Stepwise mutation of a nanobody against a STAS domain-containing protein

The target is a STAS domain-containing protein from Umezawaea: MLITSGADLLLSVDHTPTATIVTVSGELDATAAQDLEDHLDHVDTDRGVMVLDLTGVTFCDSVGLASLLDVNRRGIDLRVVGSRQVARTVTLAGMDSEVPLFGSVSDATGRRTRRLVPSP

The starting nanobody, numbered sequentially along its chain, is: QVQLVESGGGLVQAGGSLRLSCAASGFTDSNYGLGWYRQAPGKEREFVAAIRWIKGSTYYADSVKGRFTISRDNAKNTVYLQMNSLKPEDTAVYYCAVLYIVRGSSPEYNNYWGQGTQVTVSS

Here is the predicted structure of the unmutated complex.
């Protein structure tokens, strides 16, 4: 089997007043997940909040997804918006209580910023 | 300098169709994607569809799959979004954007989304 996934993920970054929104499209196989993880370590997050919008992800590897979504690993507030496929994978892998999934980007940005929680 | 110009928005009844255009210029590297985002009043911009310029691979948000089609015209450096079976929930300002290939380098932030084109779907 030829791995033809030079199937690179497509990425866009949108810095808003409340968060850095990283939007991802494509197939999130193990190689793509590692590449994305490396990118996210270098994305500038203005306020320490990153919203990872995976609504354009059509397939994802559960092991790669779990590593990518470990919110405590990066020292930032990581919030996730999933496609149906991503949400299903999180649920089937038993990660749904551990992954901060939101129904929309607006939900992911609105809830946390309105409380204005002080830094520790 | 990259420039993206959106057009084709308007008012349409539910069940109707519109085609949006995004004319792109100023790229020095053709290994990128173009995509559509939308922003409804009081909400953040959200992904709609994307196409890889060279390879032609397409990706869609679940909410538009089967109704929207993204395509390109190489001769005009233009990406289209054909929107069929429109619903009031599709009402938004639609923005064209550059998407970067995830490989090696960190992505750069790009604020130039253009002014957008309004799509209003009445019931």
């Amino acid at each position: 089997m030829l791995i033809t996934s030079g199937a690179d993920l497509l990425l866009s970054v949108d810095h808003t007043p409340t968060a850095t929104i990283v939007t991802v499209s494509g197939e999130l196989d193990a190689t793509a997940a590692q590449d994305l993880e490396d990118h996210l370590d270098h994305v500038d997050t203005d306020r320490g909040v990153m919203v990872l919008d995976l609504t354009g992800v059509t397939f994802c590897d559960s092991v790669g997804l779990a590593s990518l979504l470990d919110v405590n690993r990066r020292g930032i507030d990581l919030r996730v918006v999933g496609s149906r496929q991503v949400a299903r994978t999180v649920t089937l892998a038993g990660m749904d209580s551990e992954v901060p999934l939101f129904g929309s980007v607006s939900d992911a940005t609105g809830r946390r910023t309105r409380r204005l929680v002080p830094s520790p | 300098q990259v420039q993206l110009v959106e057009s084709g928005g308007g008012l349409v009844q539910a069940g109707g169709s519109l085609r949006l255009s995004c004319a792109a210029s100023g790229f020095t590297d053709s290994n990128y994607g173009l995509g559509w985002y939308r922003q409804a009043p009081g909400k953040e911009r959200e992904f709609v569809a994307a196409i890889r310029w060279i390879k032609g691979s397409t990706y869609y948000a679940d909410s538009v799959k089967g109704r929207f089609t993204i395509s390109r015209d190489n001769a005009k450096n233009t990406v289209y979004l054909q929107m069929n079976s429109l619903k009031p929930e599709d009402t938004a300002v639609y923005y064209c954007a550059v998407l970067y290939i995830v490989r090696g380098s960190s992505p750069e932030y790009n604020n130039y989304w253009g002014q957008g084109t309004q799509v209003t779907v009445s019931s």

All structures and binding effects described here are computed predictions, not measurements.

1. The mutation p.Tyr109Trp enlarges an aromatic residue in the binder's CDR3 loop that rests against target Val13. It leaves the predicted hold on the target as it was. Tryptophan lies against the same valine and finds no new partner for its larger ring. The starting sequence remains the working design.

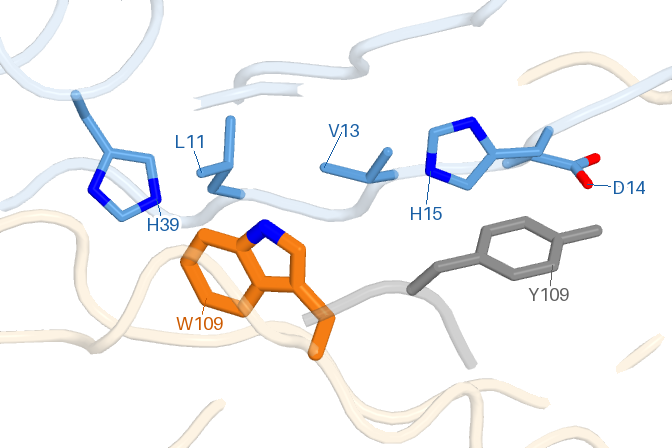
The p.Tyr109Trp site near target Val13 and His15, with the old side chain gray, the new one orange and target residues blue. These views use one predicted model apiece and draw its polar contacts as dashes; some don't hold up in repeat predictions, and the text doesn't count them.

2. This mutant combines p.Tyr59Phe in CDR2 with p.Leu99Ile and p.Tyr109Phe in CDR3. On the target, the first site contacts Leu10, Ser25, Gly26 and Thr58, the second Leu10 through Ser12, and the third Val13. Owing to these mutations, the modelled complex weakens greatly. No reliable binding arrangement emerges, so the loss of two hydroxyls cannot be weighed against the altered branching at position 99. All three are discarded.

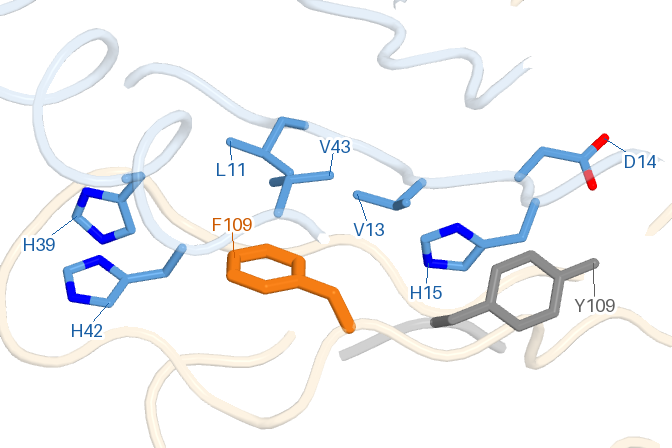
The p.Tyr109Phe site with target Leu11, Val13 and His39.

3. Here p.Ile51Ser alters a CDR2 residue that grazes target Leu10, while p.Ser106Gly and p.Tyr109Met alter CDR3 residues touching target His42 and Val13, respectively. With the binder so modified, its predicted affinity falls. Glycine has no stable contact, and methionine shifts to target Leu11. Among other changes, binder Arg45 loses its salt bridge to target Asp14, while binder Arg103 gains one to target Asp35. A more flexible loop may contribute, but no single mutation can be blamed, and none is kept.

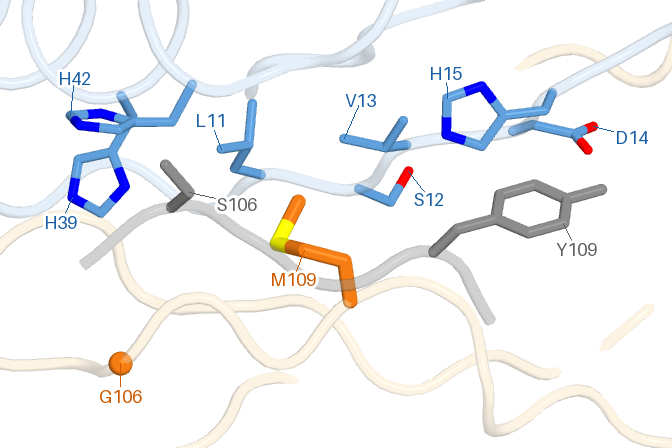
The p.Tyr109Met and p.Ser106Gly sites with target Leu11, Val13 and His42.

4. The mutation p.Gly104Ala adds a methyl group where CDR3 only brushes target His39. Swap it in, and the binder is expected to bind much like the working design. Alanine makes no lasting contact, which may explain the indifference, although binder Arg103 gains a salt bridge to target Asp35. Glycine stays.

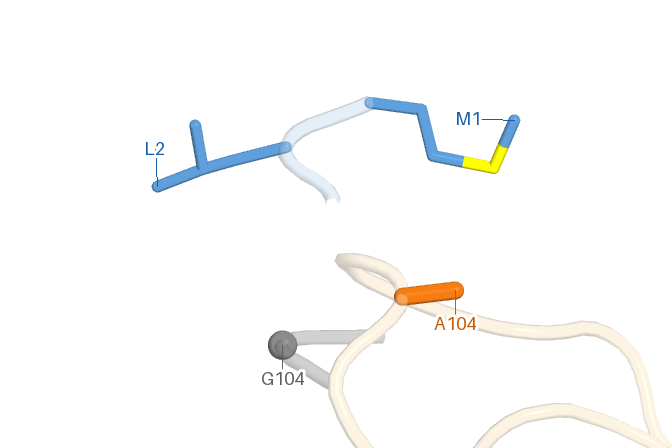
The p.Gly104Ala site with target Met1 and Leu2, the old binder laid onto the new pose.

5. Three CDR3 mutations come together: p.Leu99Gly at the contact with target Leu10 through Ser12, p.Ser106Pro beside target His42, and p.Tyr109Phe beside target Val13. Computed affinity turns out far lower. The binder cannot be placed with confidence. Removing the leucine side chain could leave a hollow against the target strand, though this mutant does not isolate that effect. The combination is dropped.

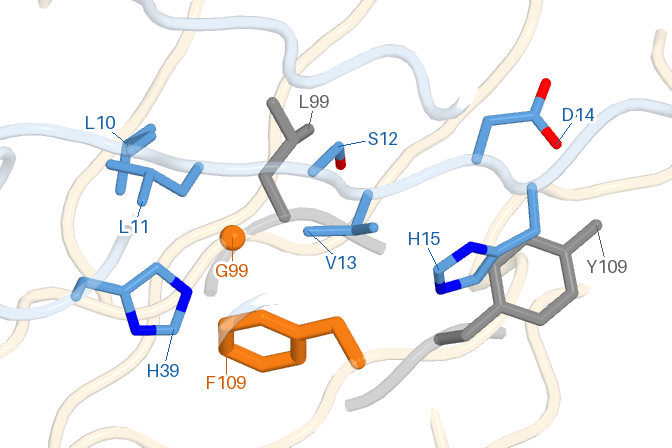
The p.Tyr109Phe and p.Leu99Gly sites along target Leu10 through His15.

6. With p.Ser106Lys, a long, positive side chain replaces the serine touching target His42. The modelled grip on the target stays about the same. Lysine keeps that contact, while binder Val102 gains a backbone hydrogen bond to target His39 and binder Arg103 pairs with target Asp35. These additions bring no evident benefit, and the working design is unchanged.

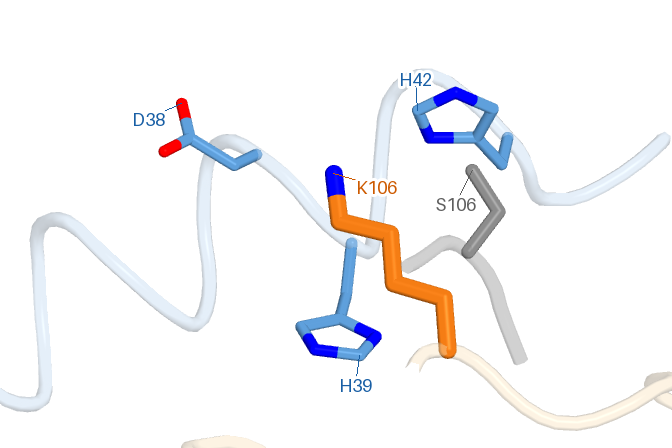
The p.Ser106Lys site with target Asp38, His39 and His42, the old binder laid onto the new pose.

7. The mutations p.Gly33Ser in CDR1 and p.Arg52Lys in CDR2 both lie by target Leu10, which the glycine skims and the arginine presses against. Owing to this pair, the predicted complex weakens sharply. There is no dependable structure to inspect. Serine may crowd a tight space, or lysine may substitute poorly for arginine's flat guanidinium group. Neither is retained.

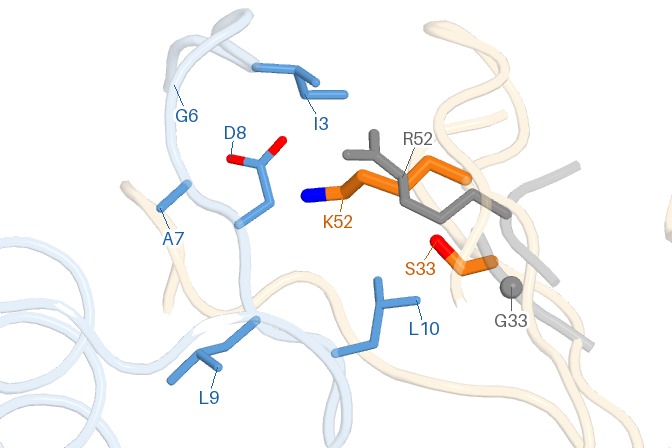
The p.Arg52Lys and p.Gly33Ser sites with target Asp8, Leu9 and Leu10.

8. Through p.Arg52Trp, the binder trades the arginine on target Leu10 for a large aromatic residue, and its computed affinity holds steady. Tryptophan covers target Ala7 and Asp8 as well as Leu10, while binder Glu44 loses its packing against target Ser106. A positive charge thus seems dispensable at position 52, but the working design keeps arginine.

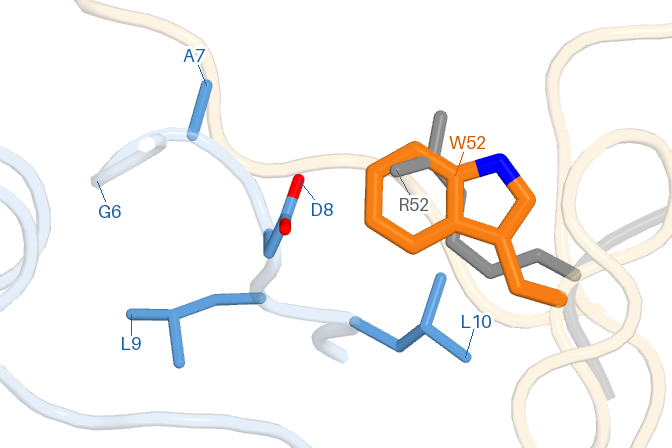
The p.Arg52Trp site with target Ala7, Asp8 and Leu10.

9. This mutant carries p.Ala50Asp, p.Tyr100Met and p.Ser106Tyr. The CDR2 alanine lightly touches target Leu10 and Ser25, the CDR3 tyrosine shares a backbone hydrogen bond with target Leu11, and the serine meets target His42. Swap in all three, and the result is a far weaker predicted binder. No trustworthy pose is found. Burying aspartate's charge beside a leucine is a plausible cost, although the other mutations may also matter. All are set aside.

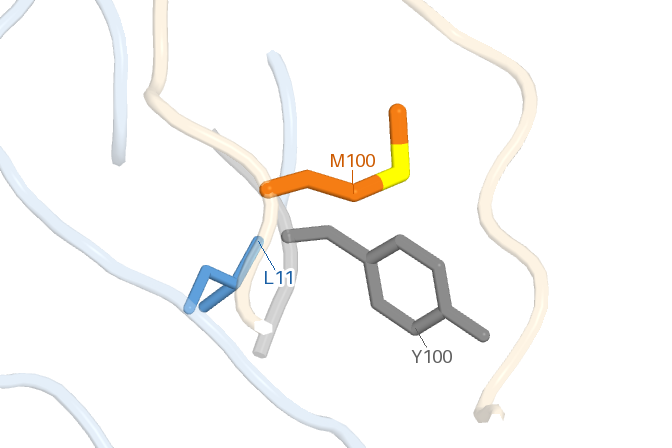
The p.Tyr100Met site with target Leu11.

10. The mutation p.Pro107Leu replaces a CDR3 proline lying against target His39. Predicted affinity turns out essentially unchanged. Leucine meets the same histidine, suggesting that either nonpolar side chain serves and that the ring is not essential here. Proline stays.

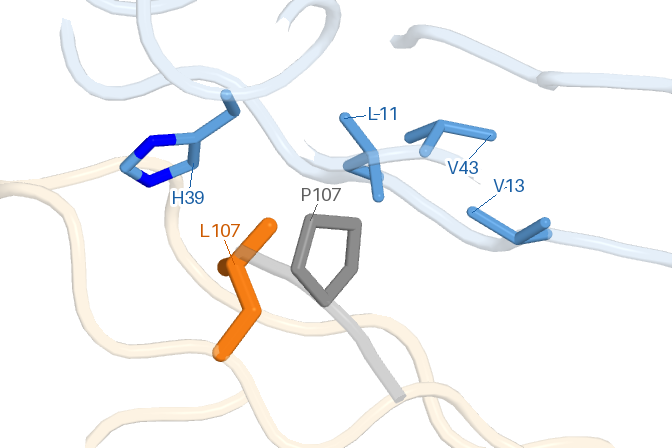
The p.Pro107Leu site with target Leu11, His39 and Val43.

11. Now p.Ser106Pro is made alone, at the CDR3 contact with target His42. It leaves the binder's predicted hold tighter. Proline touches both His39 and His42 on the target helix, and binder Gly104 gains a backbone hydrogen bond to target His39 as binder Pro107 loses contact with it. The ring restricts backbone rotation and may settle the loop into a shape that suits the helix. This mutant becomes the working design, and it implies that the loss in mutant 5 depends on the accompanying mutations.

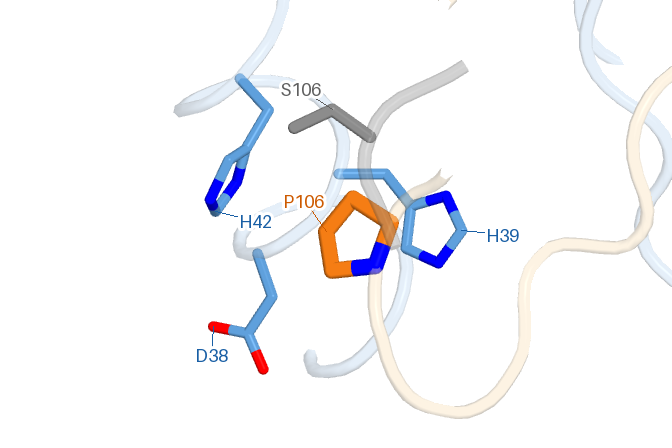
The p.Ser106Pro site with target Asp38, His39 and His42.

12. The mutation p.Pro106Leu exchanges that proline, seated on target His39 and His42, for a larger, more flexible residue. As a result, the modelled complex weakens. Leucine reaches target Asp38 as well as both histidines, but binder Gly104 loses its hydrogen bond and binder Arg103 loses a salt bridge to target Asp8. Loop shape therefore seems to matter more here than side-chain reach. Proline is retained.

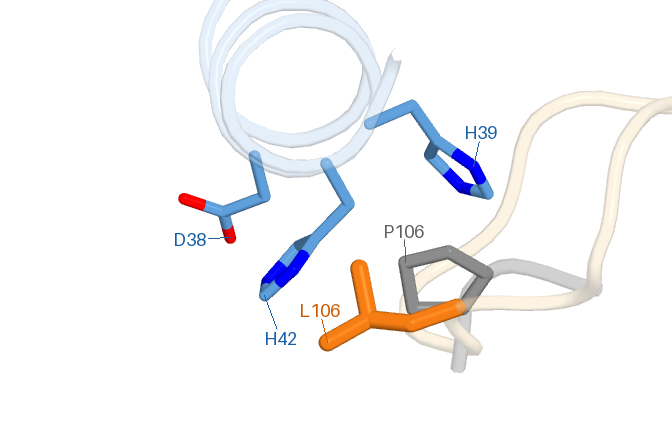
The p.Pro106Leu site with target Asp38, His39 and His42.

13. Through p.Arg103Ser, the binder gives up the CDR3 arginine paired with target Asp8, and its expected affinity holds steady. Serine only grazes target Asp35 and His39. Binder Leu99 also slips off target Leu11, and the hydrogen bond from binder Gly104 disappears. The salt bridge may be worth little because water competes for both charges. The working design keeps arginine.

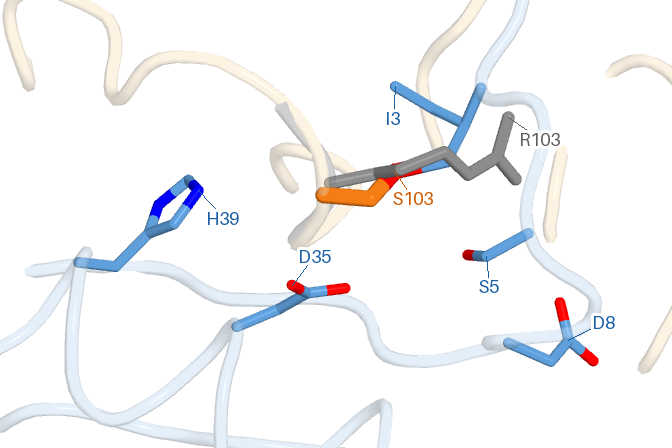
The p.Arg103Ser site with target Asp8, Asp35 and His39.

14. The pair p.Arg52His and p.Leu99His replaces a CDR2 arginine, now salt-bridged to target Asp8, and the CDR3 leucine on target Leu10 through Ser12. Swap them in, and the nanobody ends up a stronger predicted binder. Its His52 hydrogen-bonds to target Asp8 and rests on target Leu10, while its His99 lies against target Leu10 and Ser12. Binder Ile101 gains contact with target Asp8, though losses include the hydrogen bond from binder Tyr37 to target Ser12. Flat, polar rings may suit this mixed nonpolar and polar surface. Both mutations join the working design, their separate contributions unknown.

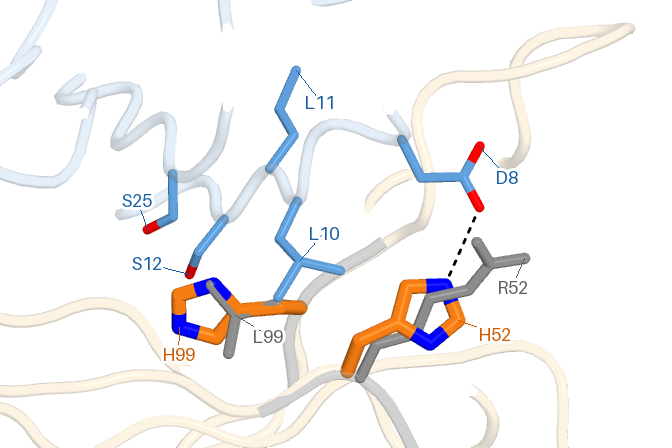
The p.Leu99His and p.Arg52His sites with target Asp8, Leu10 and Ser12.

15. This mutant combines p.Ile101Val, p.Tyr109Pro and p.Asn111Asp in CDR3. The isoleucine touches target Asp8, and the asparagine skims target Val13 through His15. The tyrosine now lies against target Leu11, Val13, His39 and Val43, and hydrogen-bonds to that histidine. Computed affinity turns out higher. Valine keeps the contact with target Asp8, but proline scarcely reaches target His15, and aspartate sits near the like charge of target Asp14. Binder Gly104 and Pro106 also lose their contacts with target His39. These contacts do not explain the gain. All three mutations are carried forward.

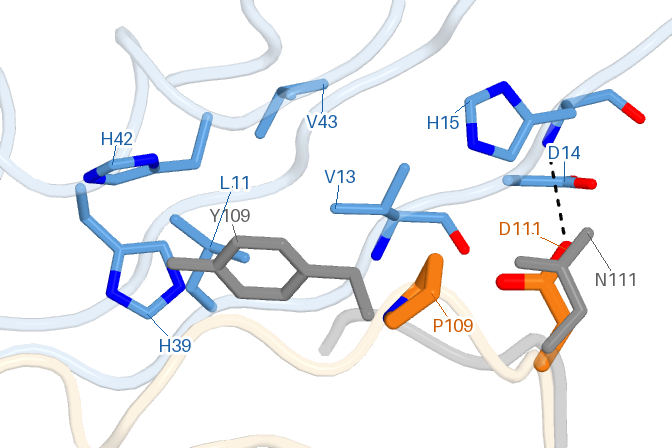
The p.Tyr109Pro and p.Asn111Asp sites with target Val13, Asp14, His15 and His39.

16. The mutation p.Arg103Lys preserves the charge of a CDR3 residue that now bridges target Asp8 and Asp35. It leaves the modelled hold about as it was. Lysine makes only glancing contact with those aspartates and target Ser5, while binder Lys55 comes to rest on target Asp8. As with serine, the arginine's salt bridges appear expendable. The working design is unchanged.

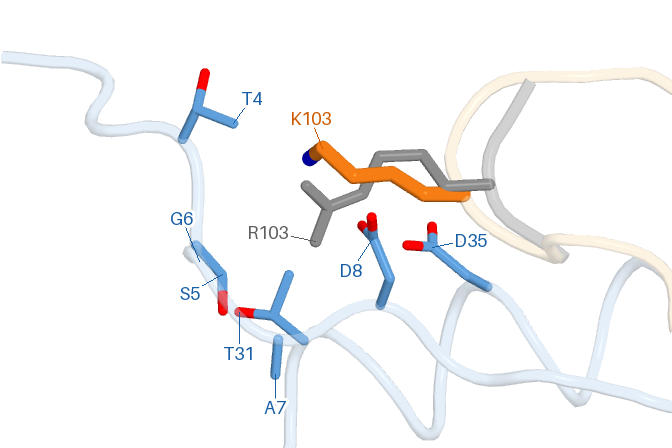
The p.Arg103Lys site with target Ser5, Asp8 and Asp35.

17. Here p.Gly33Arg adds a bulky, charged side chain where CDR1 brushes target Leu10, and p.Tyr100Phe removes the hydroxyl from a CDR3 residue whose backbone pairs with target Leu11. Owing to these mutations, the predicted complex weakens severely. No credible pose remains. Crowding at position 33 would also fit mutant 7, but each case includes a second mutation. The pair is discarded.

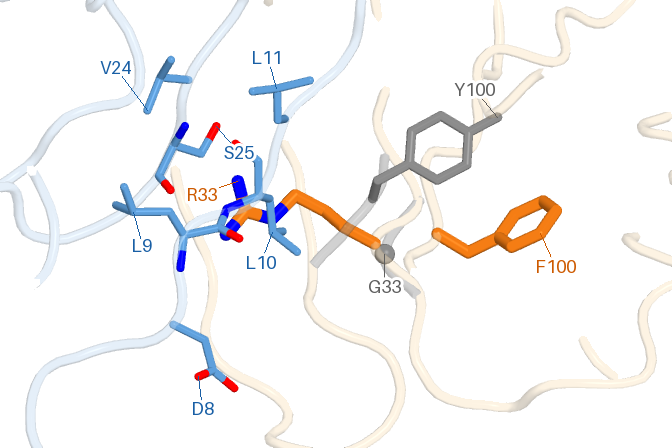
The p.Gly33Arg and p.Tyr100Phe sites with target Leu10 and Leu11, the mutant laid onto the earlier design's pose.

The best design is mutant 15, which carries p.Arg52His, p.Leu99His, p.Ile101Val, p.Ser106Pro, p.Tyr109Pro and p.Asn111Asp. It is predicted to bind far better than the starting nanobody, and its interface is modelled with confidence.

Its sequence is: QVQLVESGGGLVQAGGSLRLSCAASGFTDSNYGLGWYRQAPGKEREFVAAIHWIKGSTYYADSVKGRFTISRDNAKNTVYLQMNSLKPEDTAVYYCAVHYVVRGSPPEPNDYWGQGTQVTVSS

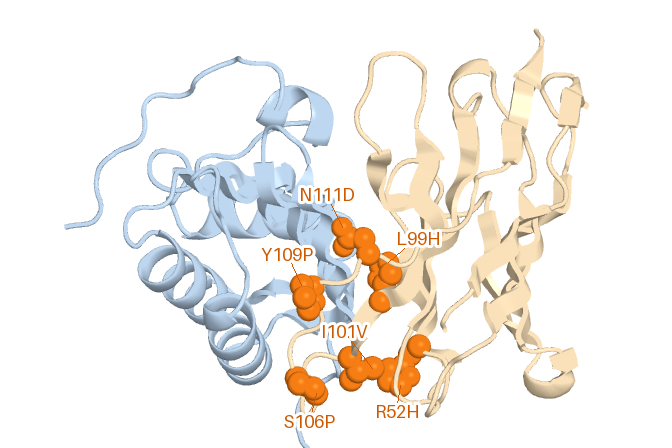
The whole final complex, with the target pale blue, the binder pale orange and side chains that differ from the start as orange spheres.

The predictions favor a binder that follows the target's stretch from Asp8 to Asp14. Binder Tyr100 and Val102 pair backbone to backbone with target Leu11 and Leu9. Histidines at binder positions 52 and 99, favored as a pair, supply polar rings around target Leu10, and binder Tyr59 adds aromatic packing. The framework contributes the aromatics Tyr37, Phe47 and Trp113, hydrogen bonds from Glu44 and Asp62, and a salt bridge from Arg45 to target Asp14, although no mutant tests these residues.

Beside the target helix bearing His39 and His42, the predictions favor proline at binder position 106, the only gain traced to a single mutation and probably a matter of loop shape. Binder Val101, Pro109 and Asp111 are favored as a group. Position 103 accepts arginine, lysine or serine, position 104 glycine or alanine, and position 107 proline or leucine.

The changes to avoid in the binder, each seen to fare badly only in combination, include a side chain at position 33, aspartate at 50, glycine or isoleucine at 99, and replacement of Tyr59 or Tyr100. Extra contacts alone are a poor guide to predicted affinity for this target: leucine at 106 reaches further than proline and still fares worse.